Editing an antibody against a plasmid stabilization system protein

The target is a plasmid stabilization system protein from Hyphomicrobiales.

Target sequence: MIRFTPEAATELEDVLRYLAAHSPEGARNVGARIRQVLSNLSEYPLTGMRTSLEPMRRVAVTPYPYLIFYLPGDDEIIVVGIRHAARDPSSMPDQL

Starting antibody Fv, numbered sequentially along its heavy (H:) and light (L:) chains: VH: QVQLVQSGAEVKKPGASVKVSCKASGYTFTSSYIHWVRQAPGQGLEWMGRINLRRGVTKYAPRLQDRVTMTRDTSTSTVYMELSSLRSEDTAVYYCARSEIGVSLTIDYWGQGTTVTVSS VL: DVVMTQSPLSLPVTLGQPASISCKSSQSLSLPLLYNNLNWFQQRPGQSPRRLIYEASNRASGVPDRFSGSGSGTDFTLKISRVEAEDVGVYYCMQLLHSPGTFGQGTRLEIK

In silico complex, binder last:
């Protein structure tokens, strides 16, 4: 099961709204890929890369330039952030 | 295809426990949740809780969490719901129901229901 | 708990006419383009519930196309374009996004 922090939900909505304003089809494709990635994490929560901030992990939304940051759990995955891969590294959720 | 077959009707006295079984077939048992939902006579549906069938992890409705236990046996593809300290208001039809693991859960298949009657 | 409020609770309909059922949630069930966790179930007299609609607007396999769902956020609607005799029963909306899962009170559809 997937939950989102309020911050992660806002970030994701902003990303998808931005894409929809430029390409409705592009936004649907990115949204569909995010759903696939999150669905895989629901079944296999430990497949993302470890981050420096335990127990946080990250997963790429390949082929799109997005990273999803999440906390794995026994029953639920908590998505804590979504970032464009070209953003300033200091703004990533796994930075202290 | 997907089938959820439940155990038969039960008659219990107040203070007893009941254990209802739900046998799943026609799909990969461990790739799902099983929910338990009950319906008192003439009433609506009440969600009782769910069990993750791969991990065995449970989530219960807060109003029932002190009295309900859900377990599974992967070797027999069977889920169990046990409700203890029965009261007359626990008289209901009890359903098991499946959801696939994913981003957004939905119940796609229901068992036939098990009538539990609690009377003195 | 997320409160799910259905209206009407009783819905007498003439055979062949449209029907509409509203469901309102006390919290948002949607994230645009990702999920829209609103489910509709039908319970015919003496039967288990069956899924009609998931993700607010997706018809389940084997459900006739006269059934449609719409809505997002907190406001959702189930429509039946032409009611048939086999549509008699109780209709429930449900959410599984927030714990505990919660149902609407049910809408009893009857042929008048």
């Amino acid at each position: 099961m997937i939950r989102f922090t309020p911050e992660a939900a806002t970030e994701l909505e902003d990303v998808l709204r931005y894409l929809a304003a430029h390409s409705p089809e592009g936004a649907r494709n990115v949204g569909a890929r995010i759903r696939q990635v999150l669905s895989n994490l629901s079944e296999y929560p430990l497949t993302g890369m470890r981050t420096s901030l335990e127990p946080m992990r990250r997963v790429a939304v390949t082929p799109y330039p997005y990273l999803i940051f999440y906390l794995p759990g026994d029953d639920e995955i908590i998505v804590v952030g979504i970032r464009h891969a070209a953003r300033d590294p200091s703004s990533m959720p796994d930075q202290l | 295809q997907v089938q959820l077959v439940q155990s038969g009707a039960e008659v219990k006295k107040p203070g007893a426990s009941v254990k209802v079984s739900c046998k799943a077939s026609g799909y990969t048992f461990t790739s799902s949740y099983i929910h338990w939902v009950r319906q008192a006579p003439g009433q609506g549906l009440e969600w009782m809780g769910r069990i993750n069938l791969r991990r065995g992890v449970t989530k219960y409705a807060p109003r029932l969490q002190d009295r309900v236990t859900m377990t599974r046996d992967t070797s027999t593809s069977t889920v169990y719901m046990e409700l203890s300290s029965l009261r007359s208001e626990d008289t209901a039809v009890y359903y098991c129901a499946r959801s696939e693991i994913g981003v957004s859960l939905t119940i796609d298949y229901w068992g036939q229901g098990t009538t539990v009657t609690v009377s003195s | 708990d997320v409160v799910m409020t259905q209206s009407p609770l009783s819905l007498p309909v003439t055979l062949g006419q449209p029907a509409s059922i509203s469901c309102k949630s006390s919290q948002s069930l949607s994230l645009p383009l990702l999920y829209n966790n609103l489910n509709w179930f039908q319970q015919r007299p003496g039967q288990s519930p069956r899924r009609l609609i998931y993700e607010a607007s997706n018809r389940a396999s084997g459900v006739p196309d006269r059934f449609s769902g719409s809505g997002s956020g907190t406001d959702f609607t189930l429509k039946i374009s032409r009611v048939e005799a086999e549509d008699v029963g109780v209709y429930y909306c449900m959410q599984l996004l927030h714990s505990p899962g919660t149902f609407g009170q049910g809408t009893r559809l009857e042929i008048k």

All structures and binding outcomes here are computed predictions, not measurements.

Problem. What does L:A60S, in CDR-L2, do to the starting design?

Solution. Predicted affinity is about the same. Neither alanine nor serine keeps contact with the target here, so the added hydroxyl apparently has nothing to engage. The starting design stays.

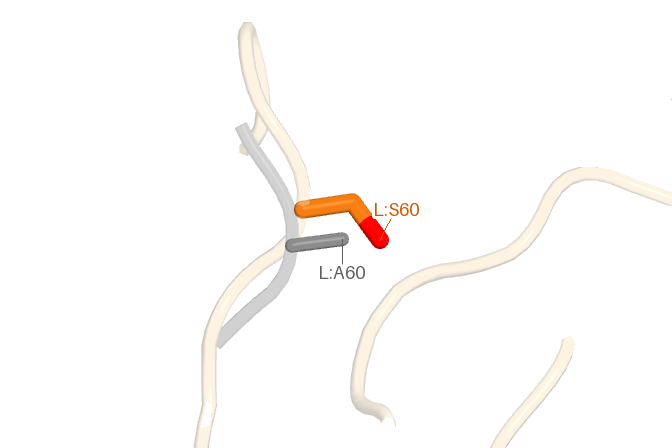
L:A60S, with the old side chain gray and the new one orange; target residues, otherwise blue, are too distant to be drawn. Here and below, any dashes link polar atoms that lie close in one sampled model; a bond that most other predictions lack is treated as absent in the text.

Problem. How does H:G102M, in CDR-H3, fare?

Solution. Predicted affinity is far lower, and the edit is dropped. H:Gly102 hydrogen-bonds through its backbone to target Ser42, whereas the methionine variant cannot be placed reliably. A backbone this close to the target may leave little room for a side chain.

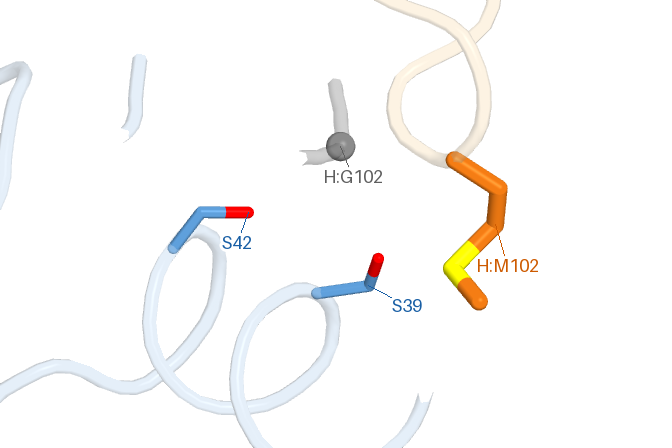
H:G102M with target Ser39 and Ser42.

Problem. What follows from combining H:N52W, H:R54H and H:V57A in CDR-H2 with H:I101V in CDR-H3?

Solution. The variant has much lower predicted affinity and is discarded. Beforehand, H:Val57 rests against target Asp74 and Asp75, and H:Ile101 against Ser42 and Glu43, while H:Asn52 and H:Arg54 only graze the surface. Trimming the packing residues or adding a bulky tryptophan could spoil the fit, but the new arrangement is uncertain and no edit is isolated.

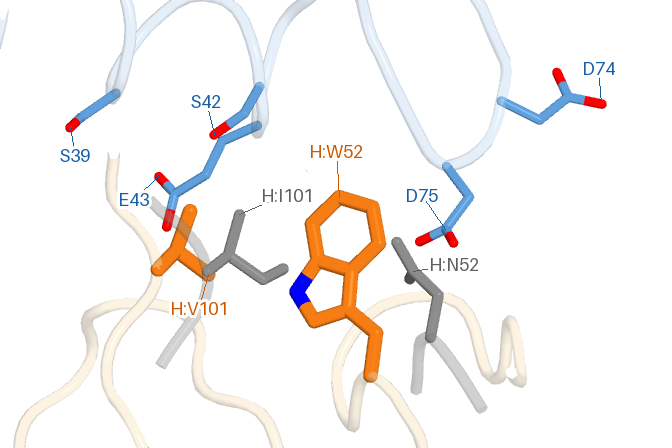
H:I101V and H:N52W with target Ser39, Ser42, Glu43, Asp74 and Asp75.

Problem. What happens with H:Y33R in CDR-H1, H:S99T in CDR-H3, and L:P32G and L:L33K in CDR-L1?

Solution. Predicted affinity falls steeply, so none is kept. H:Tyr33 had hydrogen-bonded to the backbone of target Met1 and Asp75, L:Pro32 had met Glu13, and L:Leu33 had met Leu16 and Ala27; H:Ser99 had no lasting partner. New charges or a looser loop might be responsible, though there is no dependable structure to check.

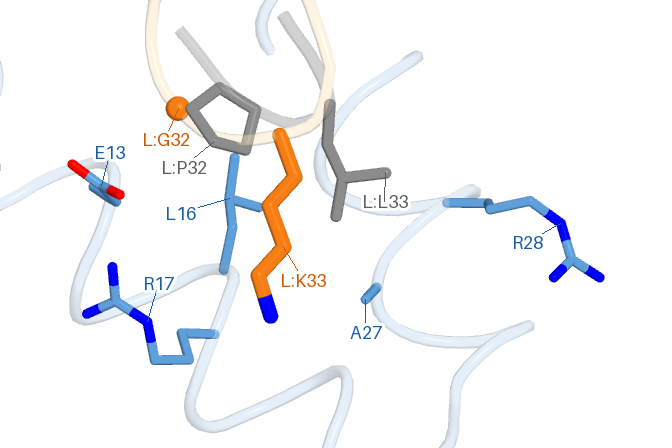
L:L33K and L:P32G, laid onto the earlier design's pose, with target Glu13, Leu16, Arg17, Ala27 and Arg28.

Problem. How do H:R54W and H:R55H in CDR-H2 perform with L:L96R in CDR-L3?

Solution. They give far lower predicted affinity and are set aside. H:Arg55 had lain against target Pro45 and Asp74, while H:Arg54 brushed Glu43 and Tyr44, and L:Leu96 brushed Met1. The variant's placement is unresolved, so contacts cannot identify the cause.

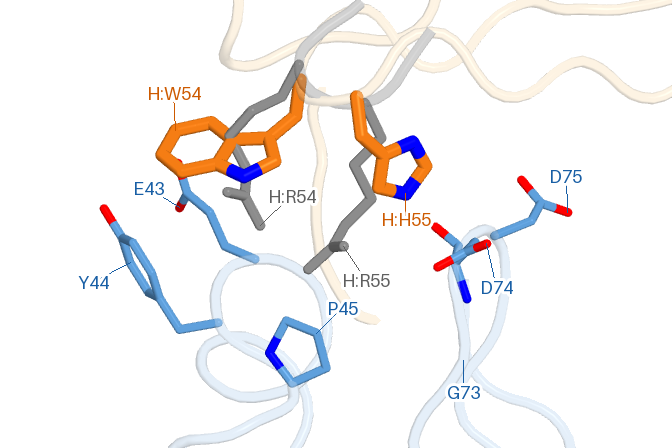
H:R55H and H:R54W, laid onto the earlier design's pose, with target Glu43, Tyr44, Pro45, Gly73, Asp74 and Asp75.

Problem. What does H:R55N do alone?

Solution. Predicted affinity hardly moves. Arginine's packing against target Pro45 and Asp74 gives way to a hydrogen bond from asparagine to the Asp74 backbone. The trade seems even, suggesting that this position needs no positive charge. The start remains the best design so far.

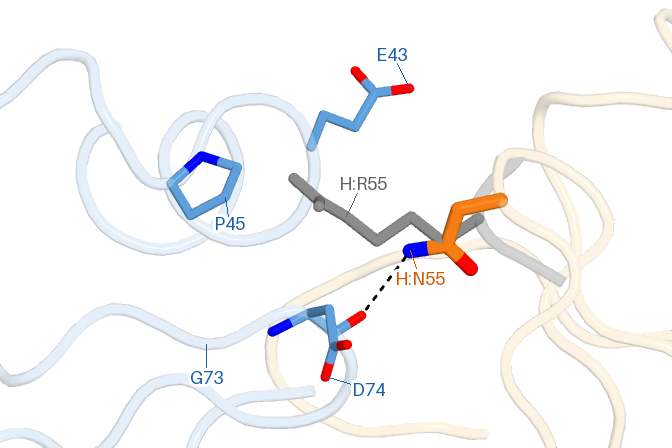
H:R55N with target Glu43, Pro45, Gly73 and Asp74.

Problem. What is the effect of L:L31F and L:L33G in CDR-L1, together with L:A60S?

Solution. Predicted affinity is essentially unchanged, and the variant is not adopted. L:Leu31 had touched target Phe4, Ala9, Leu12 and Glu13; phenylalanine instead meets Ile2 and Phe4. L:Gly33 gives up leucine's packing, and L:Ser60 stays out of contact. Elsewhere, H:Val103 gains a backbone hydrogen bond to target Ser39 while H:Gly102 loses its own to Ser42, so gains and losses may cancel.

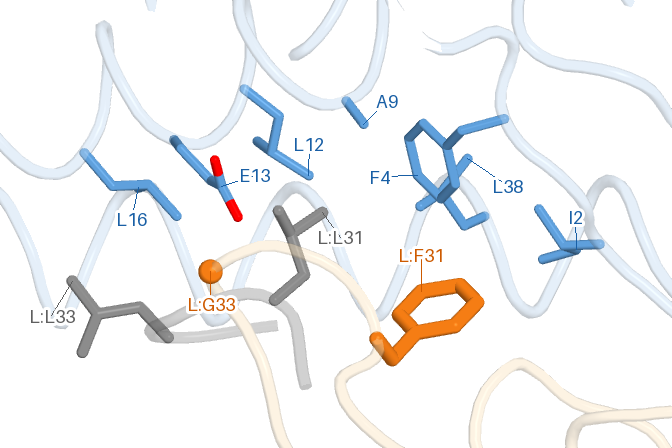
L:L31F and L:L33G with target Ile2, Phe4, Ala9, Leu12, Glu13, Leu16 and Leu38.

Problem. What comes of joining H:R55N with H:V103I in CDR-H3 and L:P32A in CDR-L1?

Solution. Predicted affinity is higher, making this the best design so far. Like valine, H:Ile103 sits against target Arg35, Leu38 and Ser39; it loses Ile2 here but adds a backbone hydrogen bond to Ser39. Where proline met target Glu13, L:Ala32 nestles among Phe4, Ala9 and Leu12, a nonpolar patch suited to its methyl group, partly replacing L:Leu31. H:Asn55 again bonds to the Asp74 backbone. That edit was neutral alone, so the others probably matter more, though their shares are unknown.

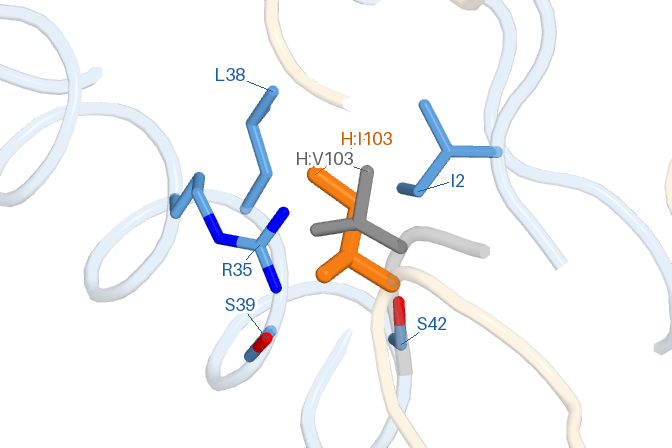
H:V103I with target Ile2, Arg35, Leu38, Ser39 and Ser42.

Problem. How does this new design respond to H:R50E in CDR-H2?

Solution. Its predicted affinity drops sharply, so arginine stays. H:Arg50 forms a salt bridge with target Asp75. Glutamate would replace that attraction with repulsion, a likely explanation even though the variant yields no trustworthy complex.

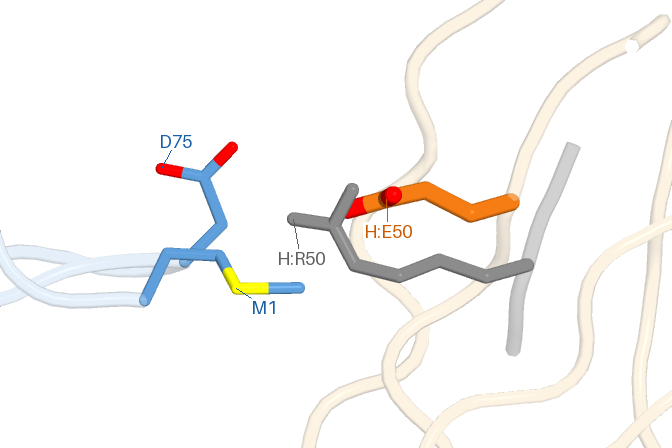
H:R50E with target Met1 and Asp75.

Problem. What happens when L:L31F is made by itself?

Solution. Predicted affinity is lower, and leucine is retained. The ring keeps leucine's contact with target Phe4 and adds Ile2. However, L:Ala32 loses target Ala9, and the backbone hydrogen bonds from H:Ile103 to Ser39 and L:Leu34 to Arg35 disappear. Phenylalanine was tolerated in different company earlier, but its bulk seems to disturb this arrangement.

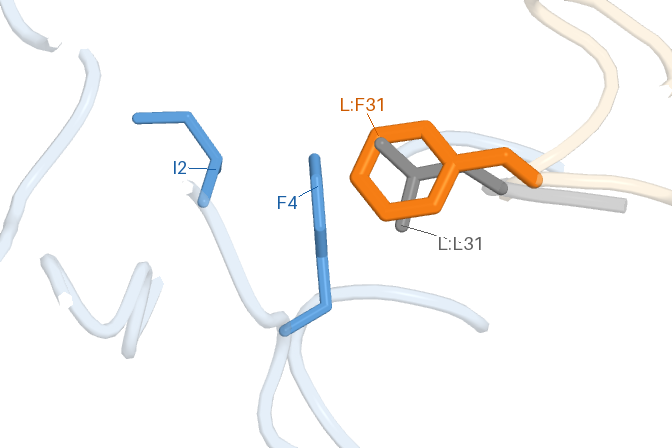
L:L31F with target Ile2 and Phe4.

Problem. What results from H:S31R, H:L53A and H:L105M, one in each heavy-chain CDR, plus L:N36D in CDR-L1?

Solution. Predicted affinity rises, and all four edits are carried forward. H:Ser31 had only skimmed target Glu43, whereas the long, positive arginine lies against it and forms a salt bridge. Positions H:53 and L:36 remain out of steady contact, and H:105 still grazes target Met1. Elsewhere, H:Lys59 gains a salt bridge to target Asp75, and L:Leu34 loses its hydrogen bond to Arg35. Charge pairing plausibly explains the gain, but no edit is isolated.

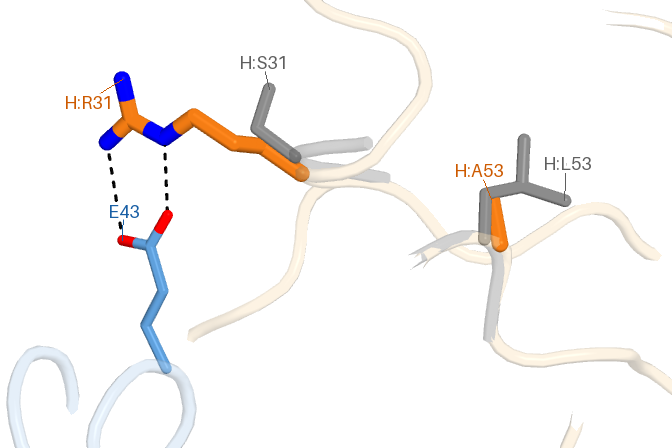
H:S31R and H:L53A with target Glu43.

Problem. How does a variant with H:R31S, L:A32P and L:L33G compare?

Solution. It has far lower predicted affinity and is not kept. Serine gives up the salt bridge to target Glu43, proline meets Glu13 in place of the Phe4 patch, and glycine loses leucine's contacts with Glu13 and Arg17. This variant alone cannot show which loss matters.

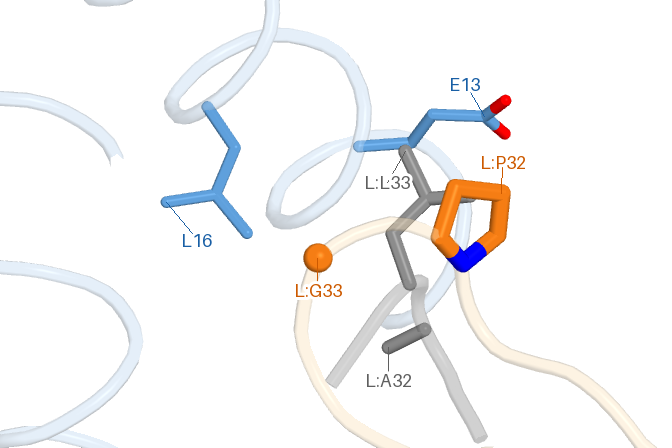
L:A32P and L:L33G, with the old binder laid onto the new pose, beside target Glu13 and Leu16.

Problem. What does L:L33G do on its own?

Solution. Predicted affinity is higher, and this becomes the best design so far. Leucine had leaned on target Glu13 and Arg17, while glycine only brushes Glu13 and Leu16. The contacts do not readily explain the gain; perhaps the loop settles more easily without a side chain here. The previous variant's loss therefore probably involves its other edits.

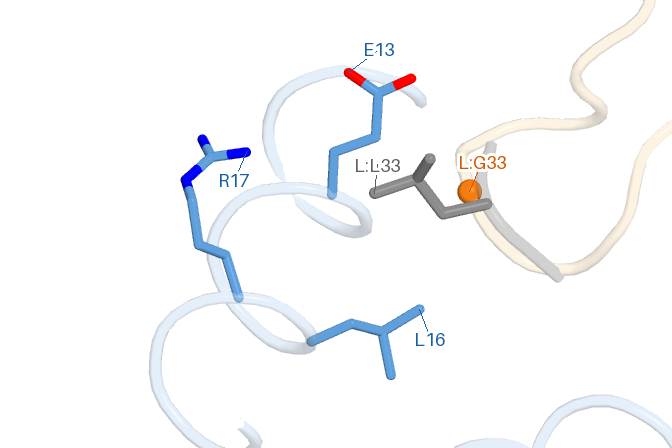
L:L33G with target Glu13, Leu16 and Arg17.

Problem. What is the outcome of H:R31N, H:Y33M, H:N52A and L:A32V together?

Solution. Predicted affinity is much lower, and the edits are dropped. They remove the charge that paired with target Glu43, the tyrosine that bonded to the Met1 backbone, and an asparagine that skimmed Asp74. Valine may also crowd alanine's place by target Phe4, Ala9 and Leu12. With the new structure uncertain, these remain candidate causes.

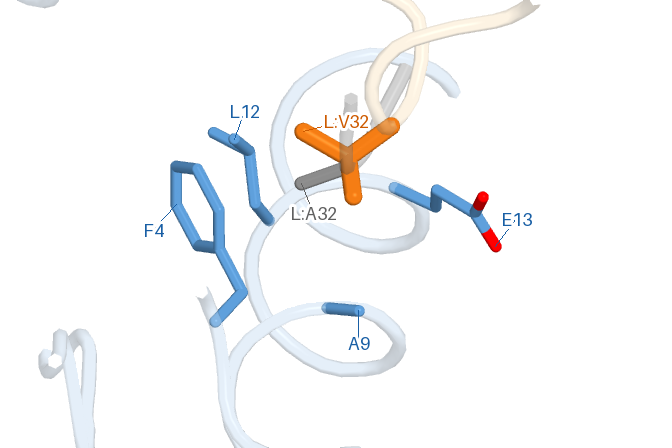
L:A32V with target Phe4, Ala9, Leu12 and Glu13.

Problem. How does H:I103N change the design?

Solution. It lowers predicted affinity greatly, so isoleucine stays. In the best design so far, H:Ile103 fits among target Ile2, Arg35, Leu38 and Ser39, with a backbone hydrogen bond to Ser39. Asparagine holds none of these, and the salt bridge from L:Glu55 to target Arg35 also goes, although hydrogen bonds appear at Asp74 and Asp75. A polar amide seems ill suited to a site that accommodates valine and isoleucine.

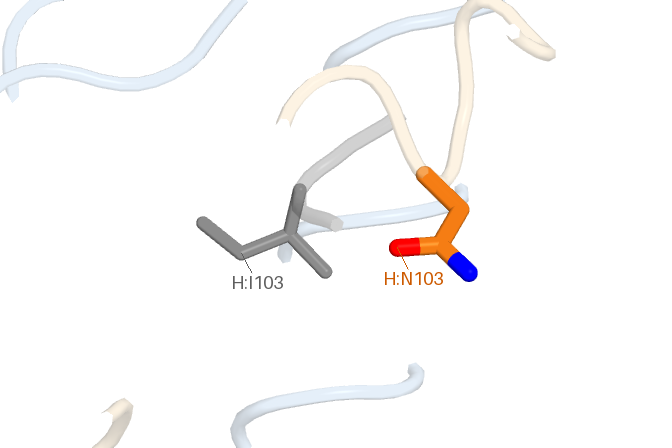
H:I103N, with the old binder laid onto the new pose and no target residue near enough to be drawn.

Problem. What does L:A32P do as a single edit?

Solution. Predicted affinity is far lower, and alanine is kept. Proline again meets target Glu13 in place of Phe4, Ala9 and Leu12, and L:Leu31 takes over Ala9 and Leu12. H:Ile103 loses target Ser39, and L:Glu55 its salt bridge to Arg35. Proline's rigid ring probably imposes a loop shape that seats the antibody less well.

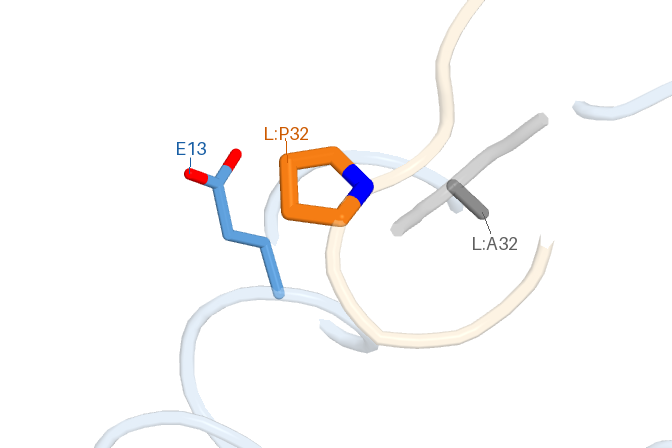
L:A32P, with the old binder laid onto the new pose, beside target Glu13.

Problem. What happens when H:R54S accompanies L:A32S, L:G33Y and L:Y35V in CDR-L1?

Solution. Predicted affinity falls a long way, and the variant is discarded. L:Ser32 keeps alanine's partners, L:Tyr33 hydrogen-bonds to target Glu13, and L:Val35 presses on Arg35, which tyrosine only grazed. H:Ser54 loses arginine's faint contacts, and H:Ile103 loses target Ile2. These changes do not explain so large a drop, though a hydroxyl in the nonpolar patch or bulk at L:33 could contribute.

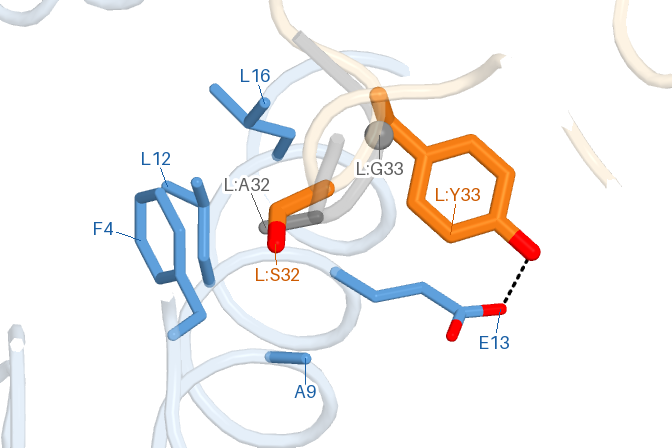
L:A32S and L:G33Y with target Phe4, Ala9, Leu12, Glu13 and Leu16.

The best design overall carries H:S31R, H:L53A, H:R55N, H:V103I, H:L105M, L:P32A, L:L33G and L:N36D. Its predicted affinity is far higher than the start's, and its interface is modelled with confidence.

Final sequence: VH: QVQLVQSGAEVKKPGASVKVSCKASGYTFTRSYIHWVRQAPGQGLEWMGRINARNGVTKYAPRLQDRVTMTRDTSTSTVYMELSSLRSEDTAVYYCARSEIGISMTIDYWGQGTTVTVSS VL: DVVMTQSPLSLPVTLGQPASISCKSSQSLSLAGLYDNLNWFQQRPGQSPRRLIYEASNRASGVPDRFSGSGSGTDFTLKISRVEAEDVGVYYCMQLLHSPGTFGQGTRLEIK

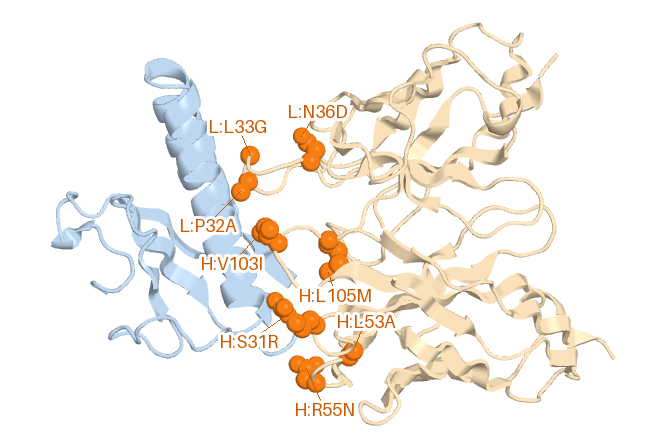
The whole final complex, with the target pale blue, the binder pale orange and side chains that differ from the start as orange spheres.

Against this target, the predictions favor closely fitting nonpolar side chains along the helices. H:103 suits a branched hydrophobic residue, such as isoleucine, against target Ile2, Arg35, Leu38 and Ser39. In CDR-L1, they favor alanine at L:32 for target Phe4, Ala9 and Leu12, flanked by leucine at L:31 and glycine at L:33. L:Leu34, never edited, covers target Leu12, Ile34 and Arg35.

Around that core, they favor complementary charges: H:Arg50 with target Asp75 and, on less direct evidence, H:Arg31 with Glu43. The modelled complex also pairs H:Lys59 with target Asp75 and Glu76, and L:Glu55 with Arg35, while H:Tyr33 and H:Asn55 hydrogen-bond to the target backbone at Met1 and Asp74 respectively.

The predictions argue against a negative charge at H:50, methionine in place of H:Gly102, a polar amide at H:103, proline at L:32, and phenylalanine at L:31 beside L:Ala32. In CDR-L1 especially, they favor small residues at L:32 and L:33 over larger ones that offer extra contact.